# Nanobody edits against a RelE/ParE family toxin

The target is a type II toxin-antitoxin system RelE/ParE family toxin from unclassified Cyanobacteriota.

Target sequence, possibly a single domain: MYQIEITEDAKEDFSYYKTTERKIILTEVRKQLTQAPLLATRNRKPLWEQRIASWELRVGQYRVFYDVDEATRIVAIVAVGHKVHNTLFIKGKEVTL

Starting nanobody, numbered sequentially along the chain: QVQLVESGGGLVQAGGSLRLSCAASGSTSLIVQIGWYRQAPGKQRELVAVITKTGITYYADSVEGRSTISSDNAKNTVYLQLSSLKPEDTAVYYCNAYAWRGPGSDDLVEYWGQGTQVTVSS

Computed backbone of the complex, before any changes:
């Protein structure tokens, strides 16, 4: 139902991960964000005052940040990172949300 | 804390209709969505319908076109109207909510009600 688009910034974020990791992340993105991207679950949650995106998808240690345009039915992947404990890393650098 | 109480279950003939209610109490301002799940004997619990705080609705394919989820915010109550009921709809129906753990929290917590039995006879 929703189409997935990956921004240029997010493509750069993906380049910091191995091919096998990218495949795992993208499989879950397609599985979980094409039907009900605005429905909270144990893996998808809204973000309060976001600086990156309005939503977060959890894929194991990875975090996929996305926005949804309901009018066009597009899910935009705007950033990808991973957590070590409670610290988020994007492009190999610590990010505070 | 959020408490959820379901009501409106019962025995109904196939082709009939039923309205389930989920009354929320406690820290209801922290709720971001309320939904209905069901579980038939020997099967896994499955999503039926969800309504978000902003009014966006989602329906499982098995009930699409035969169900309507709605909310009465003044009563902190969410309704699930089921019509054209089939024996396959027989299950315990559970209300579910996601809510923030507390004001300003980044933690989203899941709450469940006790369930209400719906039985559809042929």
């Amino acid at each position: 139902m929703y189409q997935i688009e990956i921004t240029e910034d997010a493509k750069e974020d993906f380049s910091y991960y191995k091919t096998t990791e990218r495949k795992i992340i993208l499989t879950e993105v397609r599985k979980q964000l094409t039907q009900a991207p605005l429905l909270a679950t144990r893996n998808r949650k809204p973000l309060w005052e976001q600086r990156i995106a309005s939503w977060e998808l959890r894929v194991g240690q990875y975090r996929v940040f996305y926005d949804v345009d309901e009018a066009t039915r597009i899910v935009a992947i705007v950033a990808v990172g991973h957590k070590v404990h409670n610290t988020l890393f994007i492009k190999g650098k610590e990010v505070t949300l | 804390q959020v408490q959820l109480v379901e009501s409106g279950g019962g025995l109904v003939q196939a082709g009939g209709s039923l309205r389930l209610s989920c009354a929320a109490s406690g820290s209801t301002s922290l709720i971001v969505q309320i939904g209905w799940y069901r579980q038939a004997p020997g099967k896994q619990r499955e999503l039926v319908a969800v309504i978000t705080k902003t009014g966006i609705t989602y329906y499982a394919d098995s009930v699409e076109g035969r169900s309507t989820i709605s909310s009465d915010n003044a009563k902190n109550t969410v309704y699930l109207q089921l019509s054209s009921l089939k024996p396959e709809d027989t299950a315990v129906y559970y209300c579910n909510a996601y809510a923030w753990r507390g004001p300003g929290s980044d933690d989203l917590v899941e709450y469940w009600g006790q369930g209400t039995q719906v039985t559809v006879s042929s």

All structures and outcomes here are computed predictions, and none is a measurement.

## The binder's loops along target Ala36 to Trp48

Trial 1 makes Ile56Leu + Tyr98Arg in the starting binder. Ile56, in CDR2, grazes target Leu38 and Glu70, while Tyr98, in CDR3, rests on target Ala40 and Thr41 and hydrogen-bonds to the Arg42 backbone. The edits leave predicted binding about as it is, and the starting design remains the running best. Leu56 sits more firmly against target Leu38, and Arg98 keeps the packing but not the hydrogen bond. Binder Gln33 also loses target Leu39, and binder Ser105 its bond to target Trp48, so gains and losses may cancel.

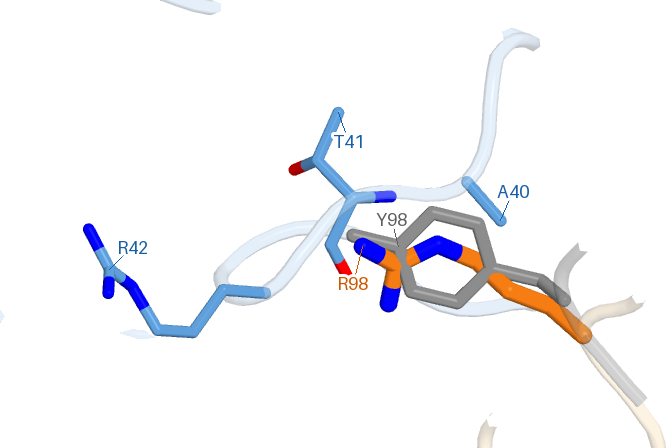
Tyr98Arg, with the old side chain in gray, the new one in orange, and target Ala40, Thr41 and Arg42 in blue. Only one of the repeated predictions is pictured each time, with dashes for its possible hydrogen bonds; only those that persist from model to model count as bonds in the text.

Trial 2, Ile56Arg + Asp106Tyr, changes the same lightly engaged isoleucine and a CDR3 aspartate whose backbone hydrogen-bonds to target Lys45. Predicted affinity comes out behind that of the running best. The variant cannot be placed reliably on the target, leaving the cause open.

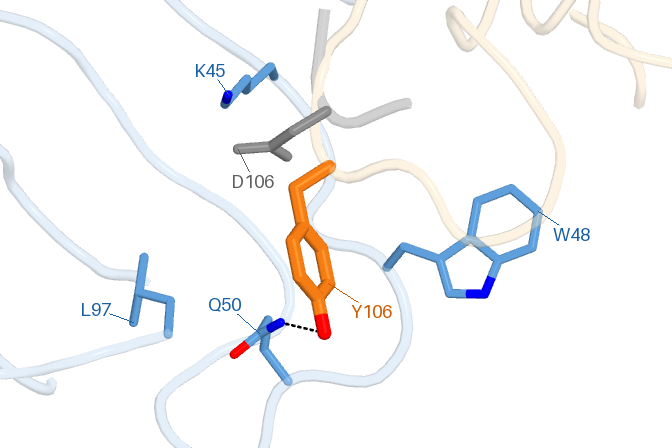
Asp106Tyr beside target Lys45, Trp48, Gln50 and Leu97.

Trial 3 is Gln33Val + Trp100Leu. Gln33, in CDR1, lies against target Leu39 and Ala40 and hydrogen-bonds to the Ala40 backbone, while Trp100, in CDR3, covers target Pro46 and Trp48. With these edits in place, modelled binding is far weaker. No dependable pose emerges, but valine cannot make that side-chain hydrogen bond and leucine offers less surface than tryptophan, so either could contribute.

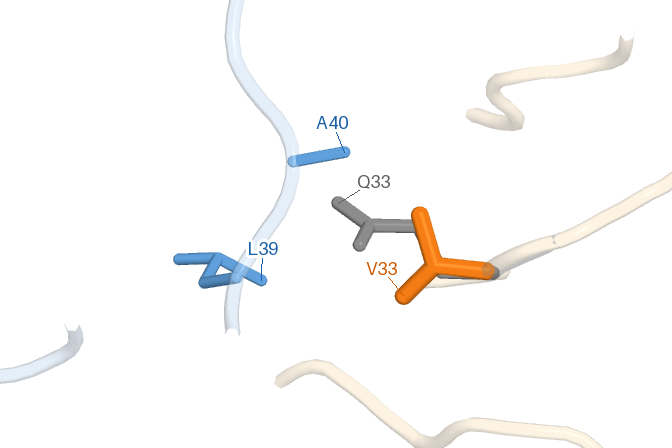
Gln33Val, overlaid on the earlier pose, with target Leu39 and Ala40.

Trial 4 combines Tyr58Arg + Tyr98Arg + Ser105Tyr. Besides revisiting position 98, it alters a CDR2 tyrosine lying on target Ala36 and Leu39 and a CDR3 serine whose backbone bonds to target Trp48. The variant is expected to bind worse. Its placement is uncertain, though a charged Arg58 may suit that nonpolar patch poorly.

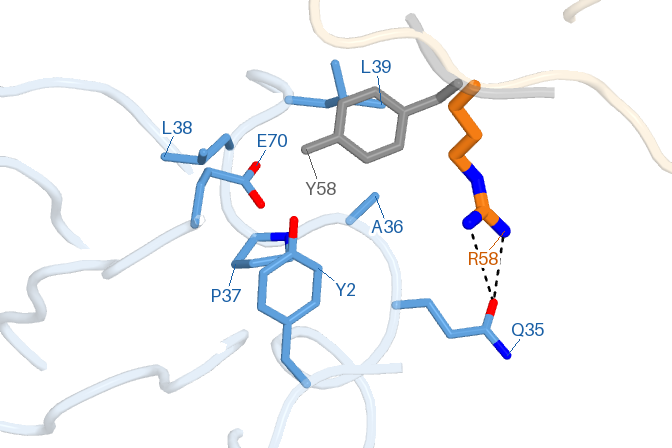
Tyr58Arg near target Ala36, Pro37, Leu38 and Leu39.

Trial 5, Gln33Phe + Tyr58Leu + Asp106Gln, replaces two residues that meet target Leu39 and the one bonded to target Lys45. The edits greatly weaken predicted binding. New contacts cannot be assigned, but phenylalanine, like valine, lacks the amide that binder Gln33 offers the target backbone, which is one possible cause.

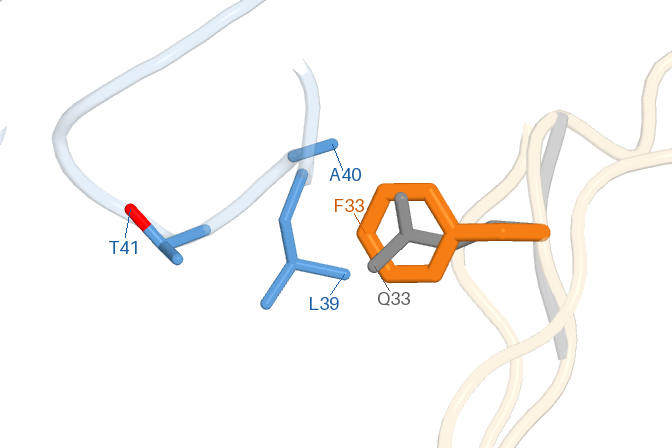
Gln33Phe, overlaid on the earlier pose, with target Leu39, Ala40 and Thr41.

Trial 6, Tyr58Leu + Tyr98Asn + Asp106Glu, exchanges the rings over target Leu39 and Ala40 and lengthens the acidic residue by target Lys45. Computed affinity falls far behind the running best. No pose is trustworthy, although giving up two broad aromatic surfaces plausibly costs packing.

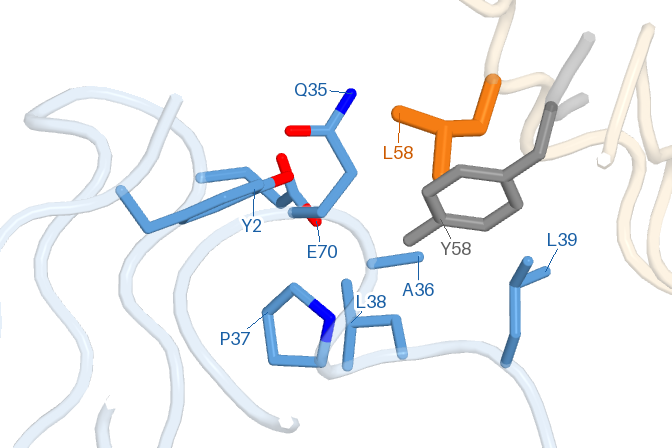
Tyr58Leu near target Ala36, Leu38 and Leu39.

Trial 7 is Thr52Val + Leu108Lys. Thr52, in CDR2, brushes target Leu38, and Leu108, in CDR3, leans on target Lys45. With both edits, predicted binding is much weaker. The new interface is unresolved. Repulsion between binder Lys108 and target Lys45 is a reasonable guess, but Thr52Val may also matter.

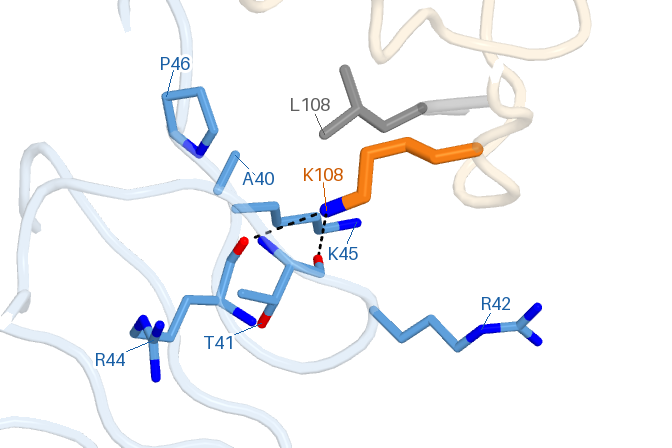
Leu108Lys with target Arg42, Arg44, Lys45 and Pro46.

Trial 8, Ser105Asn + Asp106Leu, changes the residues whose backbones bond to target Trp48 and Lys45. The variant is expected to bind about equally well and is not kept. Asn105 has no lasting contact, whereas Leu106 retains the backbone bond and adds packing against target Leu47, Gln50 and Leu97. The added surface may offset the bond lost at binder position 105.

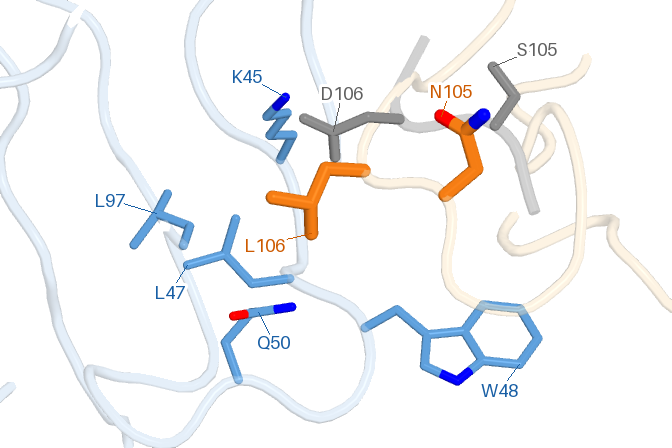
Ser105Asn + Asp106Leu with target Lys45, Leu47, Trp48, Gln50 and Leu97.

## Around target Leu39 and Ala40

Trial 9, Gln33Asp + Tyr58Phe, alters two residues that share target Leu39. The pair sharply weakens modelled binding. No reliable complex results, but aspartate is shorter than glutamine and cannot donate a side-chain hydrogen bond, so the link to target Ala40 may be lost.

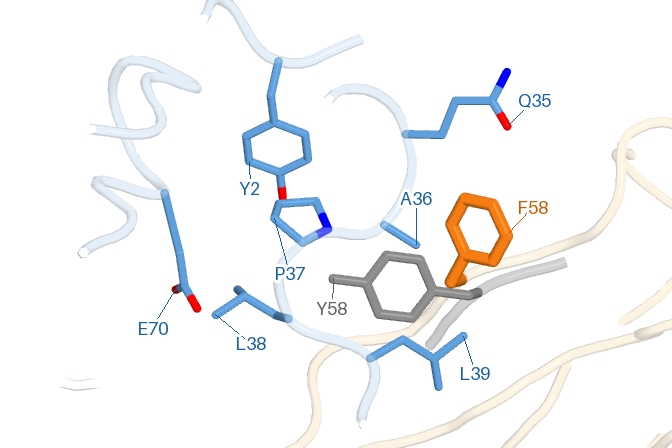
Tyr58Phe among target Ala36, Pro37, Leu38 and Leu39.

Trial 10, Tyr98Trp + Leu108Phe, enlarges the residue on target Ala40 and Thr41 and the one on target Lys45. Predicted affinity comes out ahead, and this variant becomes the running best. Trp98 keeps its packing and trades the hydrogen bond for packing against target Arg42, while Phe108 spans target Ala40, Lys45 and Pro46. Wider aromatic coverage seems to outweigh the lost hydrogen bonds, including that of binder Ser105, though neither edit can be credited alone.

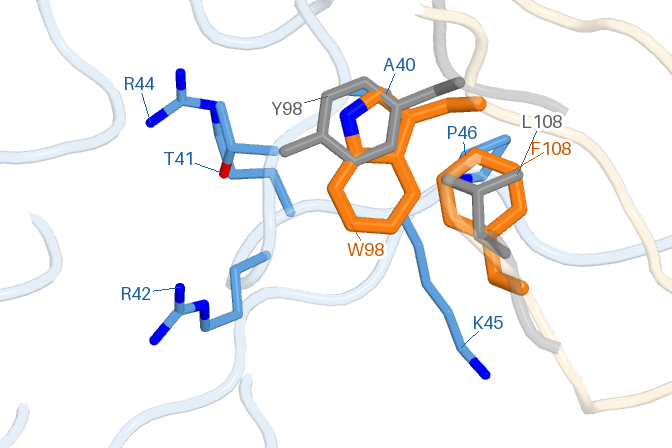
Tyr98Trp + Leu108Phe with target Ala40, Thr41, Arg42, Lys45 and Pro46.

Trial 11 adds Leu30Phe + Tyr58Phe + Ser105Gly. In the running best, binder Leu30 in CDR1 rests on target Trp48, binder Ser105 skims it, and binder Tyr58 covers target Ala36 and Leu39. With these edits, predicted binding is stronger, and all three carry forward. Each new residue keeps the same partners and binder Asp106 loses its backbone bond, so the contacts do not explain the gain. Phe58 is tolerated here, which points toward Gln33Asp as the problem in trial 9.

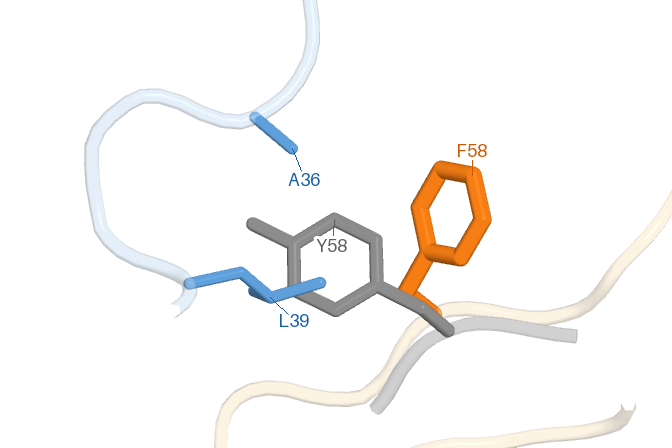
Tyr58Phe against target Ala36 and Leu39.

## CDR3 near target Trp48, and the flanking loops

Trial 12, Phe58Tyr + Trp100Arg + Phe108Leu, restores two starting residues and replaces the tryptophan now spanning target Pro46, Leu47 and Trp48. The variant is expected to bind worse than the running best. The pose shifts, with Arg100 keeping target Trp48 and forming a salt bridge to target Glu49. Tyr58 holds the same partners, and Leu108 exchanges target Ala40 for Trp48. Binder Val32 replaces Phe30 on target Trp48, and binder Asp106 regains its bond and meets target Leu47. These additions apparently do not repay the lost aromatic packing.

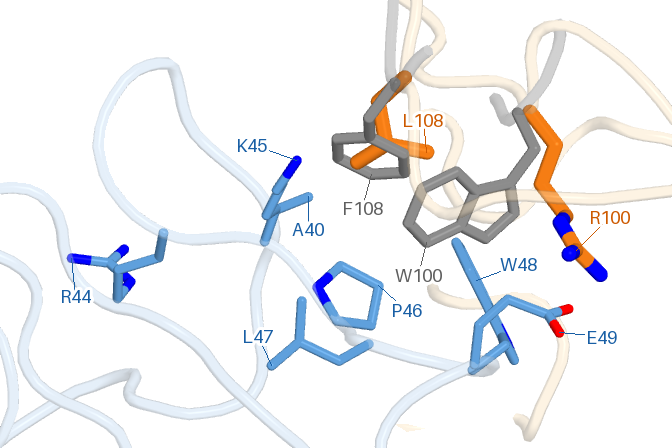
Trp100Arg + Phe108Leu with target Ala40, Lys45, Pro46, Trp48 and Glu49.

Trial 13, Pro103Phe + Gly104Tyr + Gly105Asn, rewrites three CDR3 residues that only graze target Trp48. The edits weaken predicted binding. Phe103 still just brushes that tryptophan, and Tyr104 and Asn105 find no steady partner. Replacing proline and glycines may disturb the loop's shape without adding useful contact.

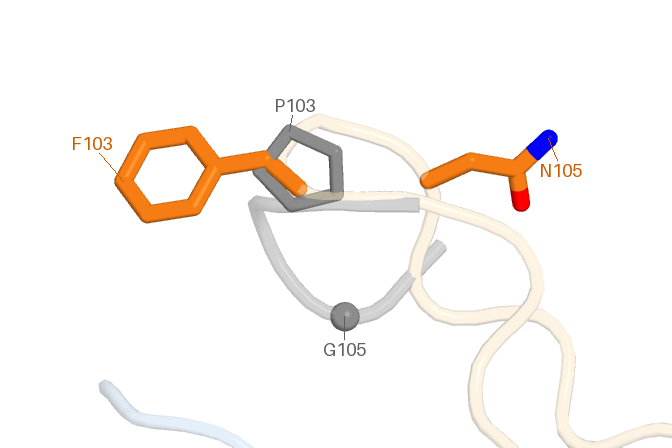
Pro103Phe + Gly105Asn, with the old binder overlaid on the new pose and no target residue near enough to draw.

Trial 14 makes Phe58Tyr + Trp100Arg, again changing the rings on target Leu39 and Trp48 but retaining binder Phe108. Computed affinity comes out far behind. Without a dependable pose, it is unclear why the loss exceeds that of trial 12. Both results suggest that binder Trp100 matters, although both variants also carry Phe58Tyr.

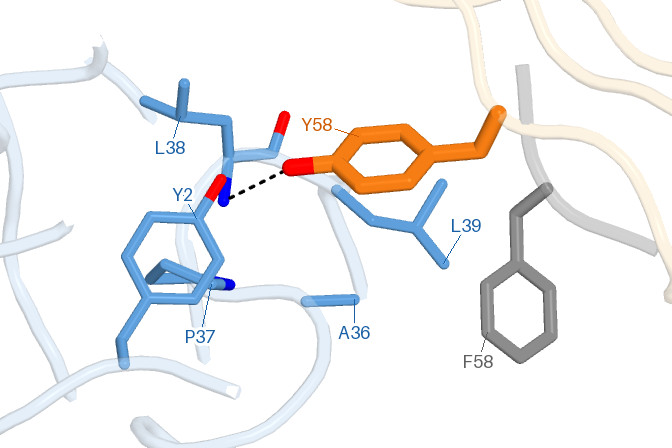
Phe58Tyr near target Ala36, Pro37, Leu38 and Leu39.

Trial 15 is Ile56Gln + Gly105Thr. Ile56 now sits against target Leu38, and Gly105 lightly meets target Trp48. With these edits, modelled binding is weaker. Gln56 swaps that packing for a hydrogen bond to target Glu70, Thr105 remains marginal, and binder Asp106 recovers its backbone bond. A polar contact that competes with water may be worth less here than the nonpolar one.

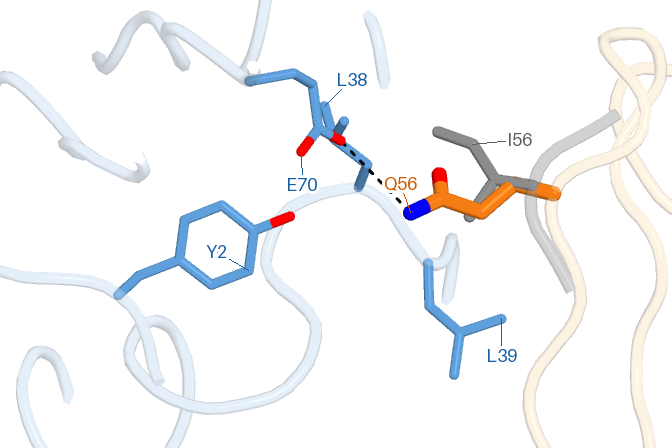
Ile56Gln with target Tyr2, Leu38, Leu39 and Glu70.

Trial 16, Pro103Ala + Gly105Tyr, changes two residues at the fringe of target Trp48. The variant is expected to bind better and becomes the running best. Ala103 settles onto target Trp48, Tyr105 lies against target Leu47, Glu56 and Leu97 and hydrogen-bonds to that glutamate, and binder Trp98 gains target Lys45. A ring tipped with a hydroxyl plausibly suits this mixed nonpolar and acidic patch. Tyr105 also appears in the weaker variant of trial 4, so the accompanying residues probably matter.

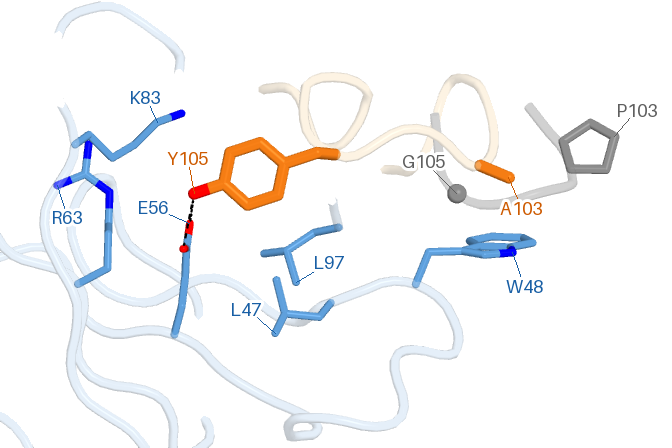
Pro103Ala + Gly105Tyr, with the old binder overlaid on the new pose, beside target Leu47, Trp48, Glu56 and Leu97.

Trial 17, Gln33Tyr + Trp98Gly, replaces the glutamine bonded to target Ala40 and the tryptophan covering target Ala40, Thr41, Arg42 and Lys45. The edits greatly weaken predicted binding. The variant has no reliable placement, but glycine removes a whole packing surface and tyrosine may not fit where glutamine does.

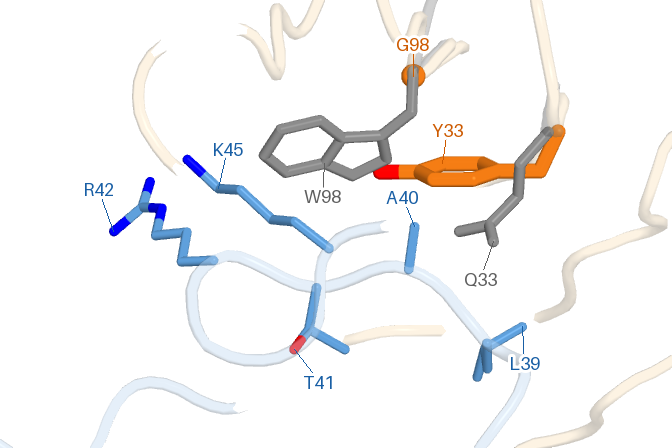
Gln33Tyr + Trp98Gly, overlaid on the earlier pose, with target Leu39, Ala40, Thr41, Arg42 and Lys45.

## The whole interface

The overall best is the design from trial 16, which differs from the start by Leu30Phe + Tyr58Phe + Tyr98Trp + Pro103Ala + Ser105Tyr + Leu108Phe. It is predicted to bind far better than the starting design, and its interface is modelled with moderate confidence.

Final sequence: QVQLVESGGGLVQAGGSLRLSCAASGSTSFIVQIGWYRQAPGKQRELVAVITKTGITFYADSVEGRSTISSDNAKNTVYLQLSSLKPEDTAVYYCNAWAWRGAGYDDFVEYWGQGTQVTVSS

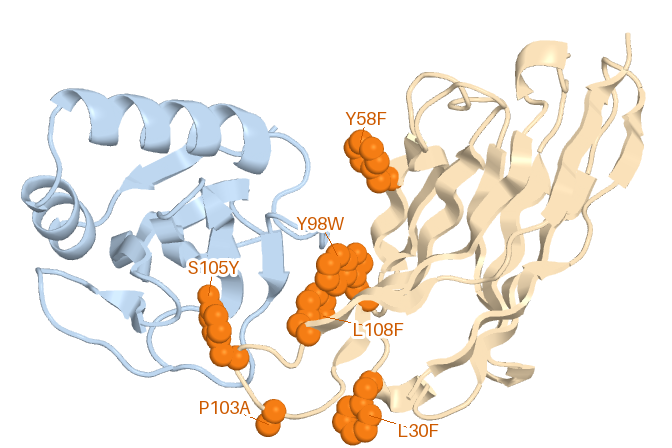
The final complex, with the target in pale blue, the binder in pale orange, and side chains that differ from the start as orange spheres.

The predictions favor broad aromatic coverage of the target from Ala40 to Trp48, supplied by binder Trp98, Trp100 and Phe108. They also favor a small Ala103 paired with Tyr105, which extends the binder to target Leu47, Glu56 and Leu97. Nonpolar binder residues Val50, Ile56 and Phe58 suit the patch of target Ala36, Leu38 and Leu39. Binder Gln33 supplies a hydrogen bond to the target Ala40 backbone, and the unedited binder Glu110 forms a salt bridge with target Arg42.

Because the edits come in groups, preferences at single positions remain inferences. The predictions argue most consistently against replacing binder Gln33, as every variant lacking it fares far worse. They also disfavor binders with small residues at 98, leucine or arginine at 58 or 100, polar residues at 56, or a lysine at 108 beside target Lys45.